Q: The target is a helix-turn-helix transcriptional regulator from Paenibacillus: MNNNDDKGYTGVRIKEARELKRLAQEQVAVLVDTSVRHYQRIEAGQDIPNVILALEICRVLEIDPRDVEEWQDSSKRPRRRRSLE

The starting nanobody, numbered sequentially along its chain, is: QVQLQESGGGLVQAGGSLRLSCAASEHDSSTRAVGWFRQAPGKEREFVAAISVRHGNAYYADSVKGRFTISRDNAKRTQYLQMSSLKPEDTAVYYCAAREVGATGSLDEFFSYWGQGTQVTVSS

The two are predicted to dock like this:
Amino acid sequence: MNNNDDKGYTGVRIKEARELKRLAQEQVAVLVDTSVRHYQRIEAGQDIPNVILALEICRVLEIDPRDVEEWQDSSKRPRRRRSLE
Amino acid sequence: QVQLQESGGGLVQAGGSLRLSCAASEHDSSTRAVGWFRQAPGKEREFVAAISVRHGNAYYADSVKGRFTISRDNAKRTQYLQMSSLKPEDTAVYYCAAREVGATGSLDEFFSYWGQGTQVTVSS
């Protein structure tokens, strides 16, 4: 398992998936028909997209929406950050 | 099924301008983005520009940034590519394309509907 940093779990970050596809944020925003700023906030975990937009992002990036770290409950983020305990 | 028809291609001298148009045959509310690609002889087809249908943001290939402008008139279901400061390396067949909700494809081919292409030739 060499994609997604191989950190011992299946989580994926939107930014890493996009960079693997060699797509700019502006390209993804155009492809899924959202503003660049809204996409940037989604990628940063600051906005949660509606289900239609979330699925479109995942189709473009070829990722499973259930694995997207940015869309987990914020109380669950420590599973990716357990080394900070 | 949506059909796309390009127009406006032709022969132009280097430094000149040309405007391409692409009209869709019918409305399709599932269309998310429309754009332009080009293919020069002996080369792979490459992305030129795209614009999102509802939000109107545009993205350009680095090779055309600052010289080309994409726009769309949603009421006419038509996108335009205004090309300025044309160079001989811009010579290609230009294709318009549309991406629909739910479309799947390879990394570089997210667009599901394509026009037949229009030739642009830039002479030095």
């Amino acid at each position: 398992m060499n994609n997604n940093d191989d950190k011992g779990y299946t989580g994926v970050r939107i930014k890493e998936a996009r960079e693997l596809k060699r797509l700019a944020q502006e390209q993804v925003a155009v492809l899924v028909d959202t503003s660049v700023r809204h996409y940037q906030r989604i990628e940063a975990g600051q906005d949660i997209p509606n289900v239609i937009l979330a699925l479109e992002i995942c189709r473009v990036l070829e990722i499973d929406p259930r694995d997207v770290e940015e869309w987990q409950d914020s109380s669950k983020r420590p599973r990716r950050r357990r080394s900070l305990e | 099924q949506v059909q796309l028809q390009e127009s406006g291609g032709g022969l132009v001298q280097a430094g000149g301008s040309l405007r391409l148009s692409c009209a869709a045959s019918e409305h399709d509310s599932s269309t998310r983005a429309v754009g332009w690609f080009r293919q020069a002889p002996g080369k792979e087809r490459e992305f030129v520009a795209a614009i999102s249908v509802r939000h109107g943001n545009a993205y350009y290939a680095d090779s055309v940034k600052g010289r080309f402008t994409i726009s769309r008139d949603n009421a006419k279901r038509t996108q335009y590519l205004q090309m300025s400061s044309l160079k001989p390396e811009d010579t290609a067949v230009y294709y318009c394309a549309a991406r629909e909700v739910g479309a799947t494809g390879s990394l570089d081919e997210f667009f599901s509907y394509w026009g037949q292409g229009t030739q642009v030739t830039v002479s030095s």

A: All structures and binding effects discussed here are computed, not measured.

Q: True or false: R99L/E100D, in CDR3, is predicted to make the nanobody a weaker binder.

A: True, far weaker. Its R99 forms a salt bridge with target E56, and both packs against target L31 and hydrogen-bonds to its backbone; E100 hardly reaches the target. The candidate has no reliable pose, plausibly because leucine cannot supply arginine's polar contacts.

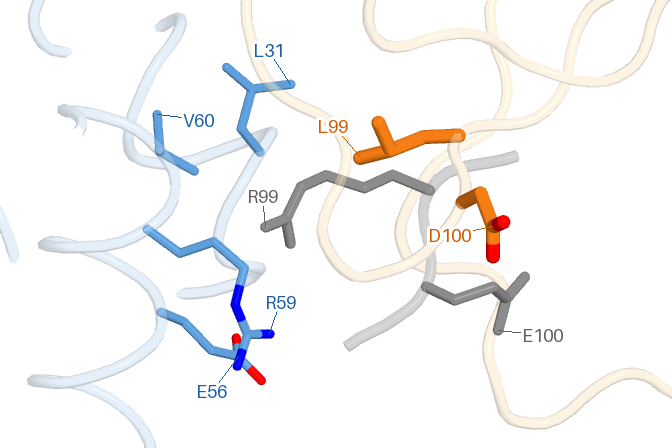
R99L/E100D near target L31, E56, R59 and V60, with old side chains gray, new ones orange and target residues blue. Here and below, any dashes link polar atoms that lie close in one sampled model; only those that persist from model to model count as bonds in the text.

Q: Is Y59P/F111I predicted to strengthen or weaken binding?

A: To weaken it. In CDR2, P59 still meets target E26 and Q27 but trades A24 for V30, while binder H55 and N57 each lose a hydrogen bond, suggesting that proline disturbs the loop. In CDR3, I111 loses phenylalanine's contact with target L31.

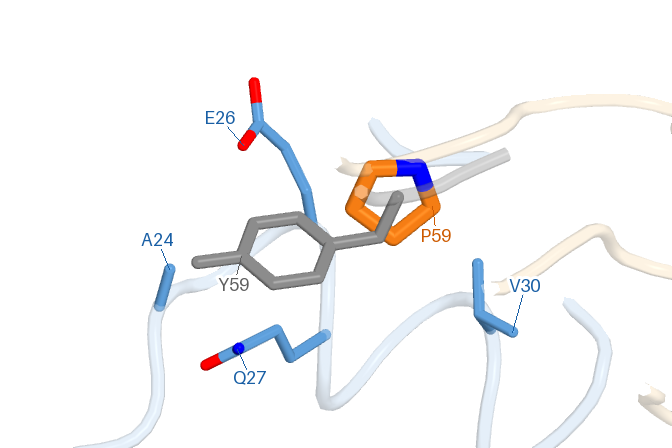
Y59P beside target A24, E26, Q27 and V30.

Q: Does A33G/H55N/G102E/F110W give better predicted affinity than the reference, our best design so far?

A: No, far poorer. The original residues span all three CDRs and touch target V30, L31, D33, T34, E56 and V60. The candidate cannot be placed confidently, and no single edit can be blamed.

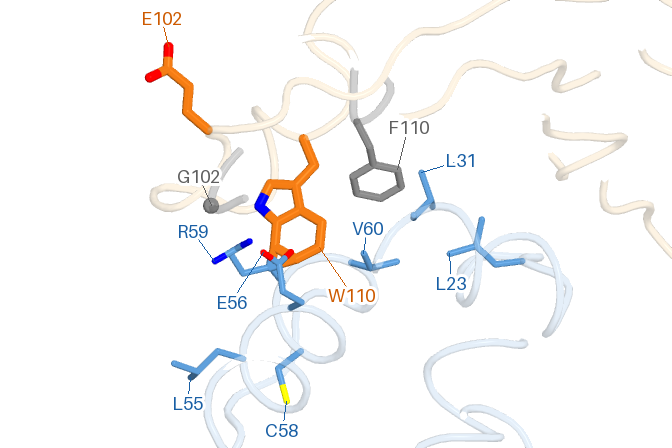
F110W/G102E with target L31, E56, R59 and V60.

Q: True or false: R99K/F110K weakens predicted binding.

A: False; it barely shifts, and the start remains the reference. K99 keeps arginine's contacts with target L31 and E56, so either long, positive side chain seems to serve. K110 still touches target V60 but leaves L31, which binder L107 now contacts.

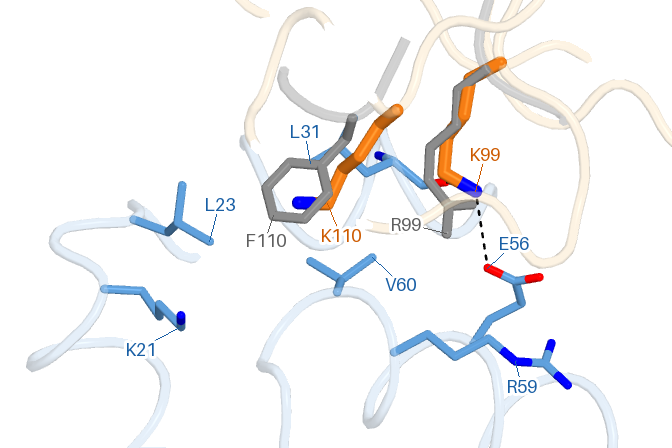
R99K/F110K near target L31, E56 and V60.

Q: Is A33L/L107Y expected to strengthen or weaken binding?

A: To weaken it. CDR1's A33 rests against target V30, while CDR3's L107 only grazes target L23. Leucine may be too bulky in alanine's place, but without a dependable pose that is conjecture.

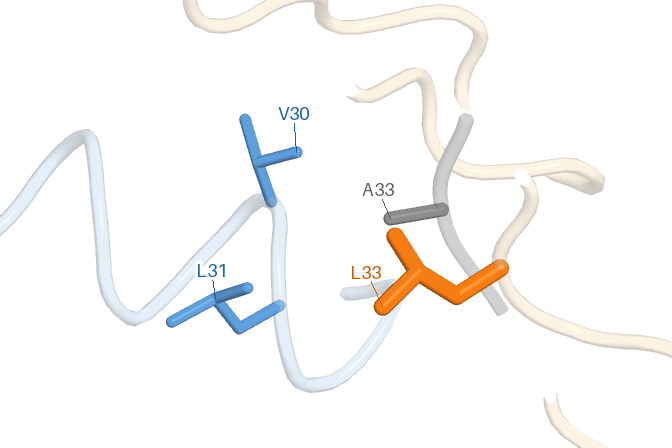
A33L beside target V30 and L31.

Q: Does R32A/S52A/N57H/R99P improve on the reference's predicted affinity?

A: No, it is far poorer, with no convincing pose. The edits replace polar side chains that meet target V30, L31, D33, T34 and E56. Proline cannot keep the salt bridge to E56, one of several possible causes.

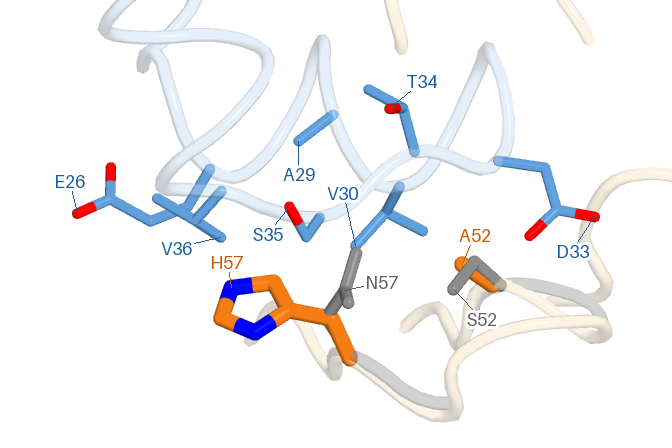
N57H/S52A, laid onto the reference's pose, near target V30, D33 and T34.

Q: True or false: A50I/S52N/V53T/V101H makes a weaker binder in the predictions.

A: True, much weaker. Binder S52 sits against target V30 and D33, which A50 and V53 respectively just brush, and V101 meets target E56. Larger residues might crowd CDR2, though the candidate's placement is too uncertain to tell.

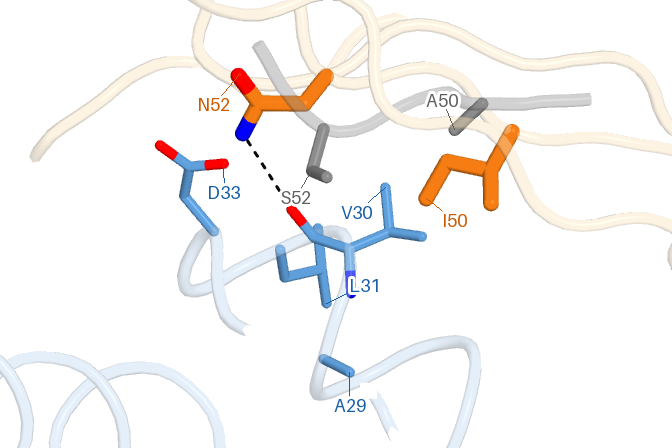
S52N/A50I with target A29, V30, L31 and D33.

Q: Is A50R/N57L predicted to strengthen or weaken binding?

A: To weaken it greatly, leaving no trustworthy pose. Arginine would bring bulk and charge near the target's nonpolar V30, a plausible mismatch. Leucine also cannot reproduce N57's hydrogen bond to the backbone of target T34.

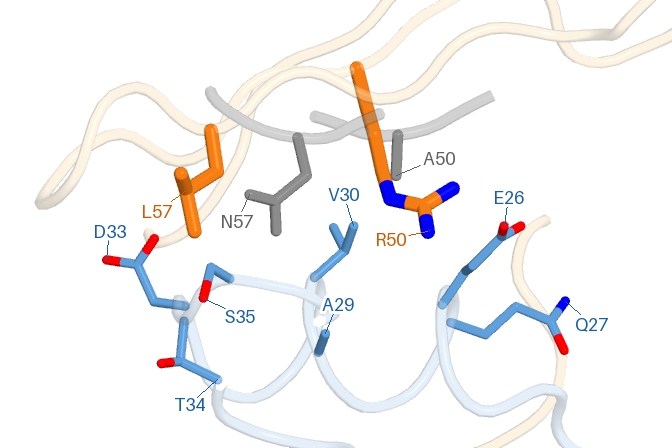
N57L/A50R near target V30, D33 and T34.

Q: Does R54T/H55Y/V101L/G105R give better predicted affinity than the reference?

A: Yes, far better, and it becomes the reference. In CDR2, T54 keeps the backbone hydrogen bond to target D33 and adds one from its hydroxyl; V53 gains a backbone bond there too. Y55 loses histidine's side-chain hydrogen bond but extends its packing to target S35, while Y59 leaves target E26.

In CDR3, L101 still meets target E56, and R105 reaches target E62, though close to the like-charged K21. A closer grip around D33 may explain the gain, but no edit is isolated.

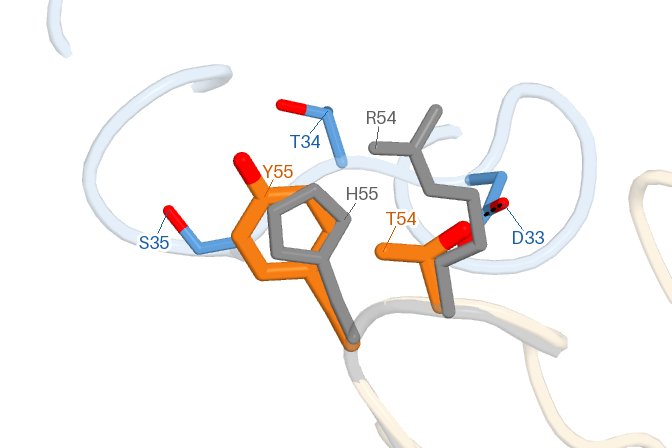
H55Y/R54T beside target D33, T34 and S35.

Q: True or false: T54I/Y59L weakens computed binding.

A: True, by a large margin. I54 keeps the backbone bond to target D33 but offers its carboxylate a hydrocarbon instead of a hydroxyl, probably a poor exchange. L59 packs against target E26, Q27 and V30, though losing the aromatic ring could also matter.

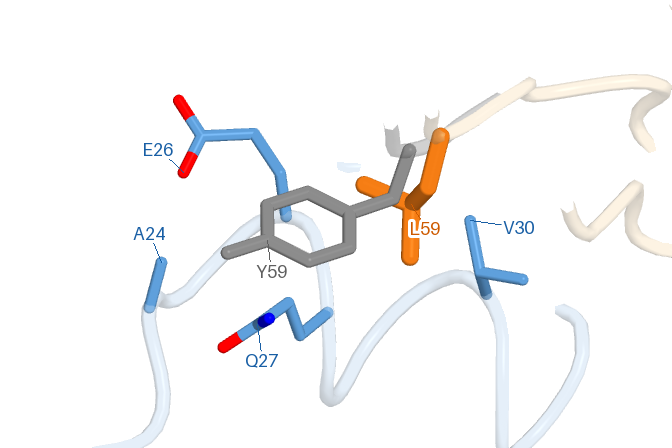
Y59L with target A24, E26, Q27 and V30.

Q: Is G56L/E109G predicted to strengthen or weaken binding?

A: To strengthen it, so both edits carry forward. Neither position, in CDR2 and CDR3 respectively, steadily touches the target before or after. Elsewhere, S52 gains a hydrogen bond to target D33 as V53 loses its own, and Y59 regains target E26. The effect may be indirect; the contacts don't settle it.

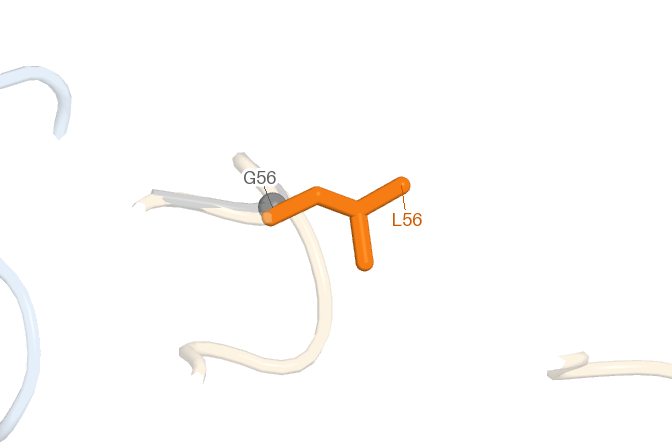
G56L, with no target residue near enough to draw.

Q: Does R32S/T54V raise predicted affinity above the reference's?

A: No, it falls sharply. In CDR1, S32 trades packing on target D33 for a hydrogen bond to target L31's backbone, and binder T104 loses target R59. V54 resembles threonine in shape but lacks the hydroxyl that bonds to D33, again suggesting that this group matters.

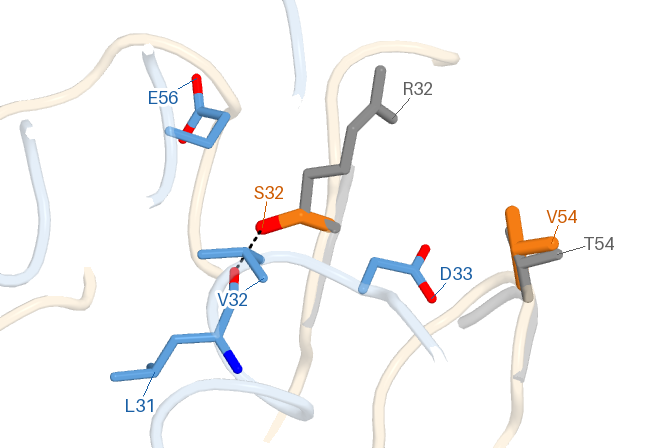
R32S/T54V near target L31, V32, D33 and E56.

Q: True or false: R32V/I51V/T54K/Y55F is modelled as a weaker binder.

A: True, it is weaker. V32 only skims target D33, and K54, despite its positive charge, retains just the backbone bond there. F55 preserves tyrosine's contacts and V51 stays marginal, so the looser hold on D33 is the likelier cause. New CDR3 contacts with target I52 and R59 apparently don't compensate.

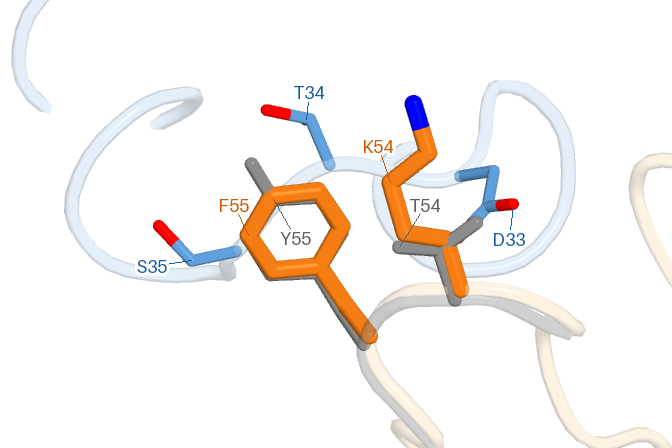
Y55F/T54K beside target D33, T34 and S35.

Q: Is S52R/Y55D/L101K/F110L expected to strengthen or weaken binding?

A: To weaken it severely, with no credible pose. Arginine may not fit where serine meets target V30 and D33, and D55 could repel D33. The other edits alter residues lying against target E56, L31 and V60, so the cause stays open.

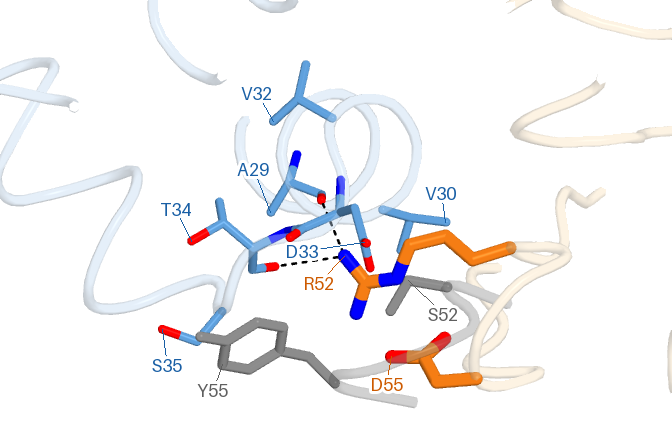
S52R/Y55D with target V30, D33, T34 and S35.

Q: Does G102A/A103G give better predicted affinity than the reference?

A: No, poorer. A102 loses glycine's backbone hydrogen bond to target E56, and G103 gives up a faint contact with target R59. Glycine at 102 may permit a CDR3 shape that alanine disfavors.

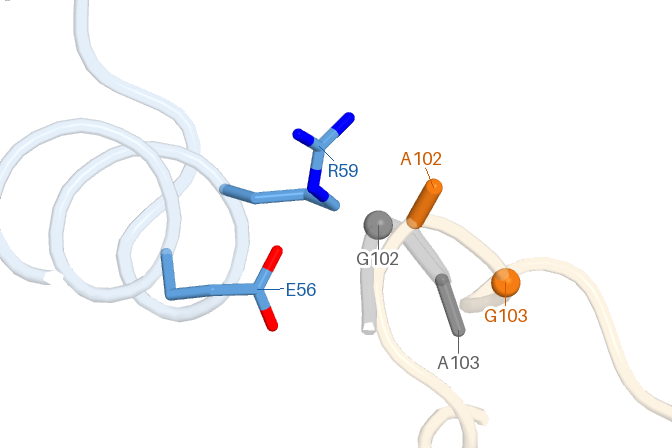
G102A/A103G near target E56 and R59.

Q: True or false: R32N/N57Y weakens predicted binding.

A: True, greatly. N32 still touches target D33 and adds a hydrogen bond to target E56. Y57 loses the bond to target T34 and settles against S35, which binder Y55 leaves; T104 also loses target R59. The tyrosines may compete for space.

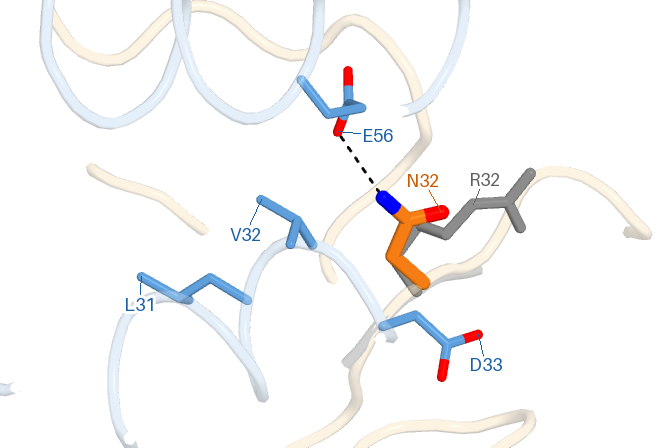
R32N with target L31, V32, D33 and E56.

Q: Is N57V/F111Y predicted to strengthen or weaken binding?

A: To strengthen it, making this the reference. V57 exchanges the hydrogen bond to target T34 for packing against target V30 and V36, nonpolar partners that plausibly suit a compact hydrophobe. Y111 meets target L31 as phenylalanine does, though it may contribute too.

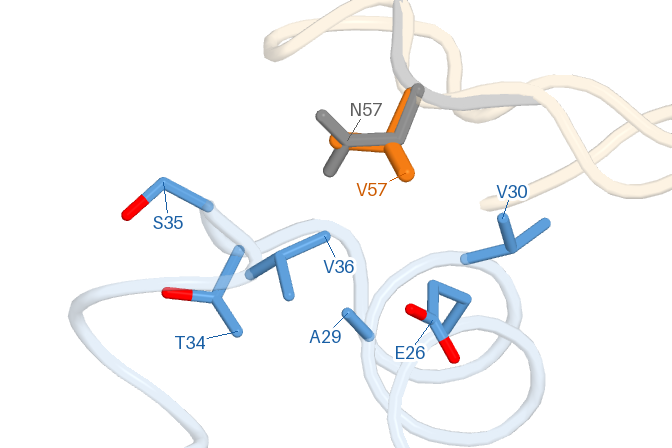
N57V beside target V30, T34 and V36.

Q: Which design comes out best overall?

A: The one carrying R54T/H55Y/G56L/N57V/V101L/G105R/E109G/F111Y, predicted to bind far better than the start, with a confidently modelled interface: QVQLQESGGGLVQAGGSLRLSCAASEHDSSTRAVGWFRQAPGKEREFVAAISVTYLVAYYADSVKGRFTISRDNAKRTQYLQMSSLKPEDTAVYYCAARELGATRSLDGFYSYWGQGTQVTVSS

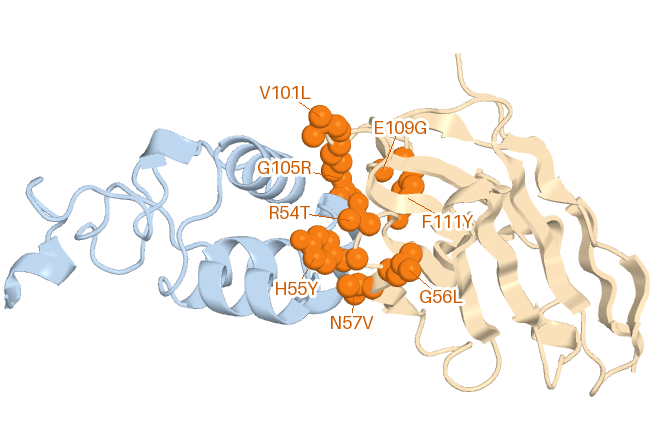
The final complex, with the target pale blue, the nanobody pale orange and side chains that differ from the start as orange spheres.

Q: What does this target want from a binder?

A: The predictions favor surrounding the target's loop residue D33 with hydroxyls from binder S52 and T54, CDR2 backbone hydrogen bonds, and packing from R32 and an aromatic ring at 55. The target's helical V30 and V36 suit compact nonpolar partners, with binder A33 on the former and V57 on both. Binder Y59 covers target A24, E26 and Q27, while aromatics at 110 and 111 cover target L31. Target E56 is best met by a positive residue at binder 99, an aliphatic one at 101 and glycine at 102.

The predictions disfavor losing the binder's hydroxyl at 54 or charge at 99, adding bulk at 33, 50 or 52, and introducing aspartate at 55, tyrosine at 57 or proline at 59. Because every candidate combines edits, these preferences remain inferences.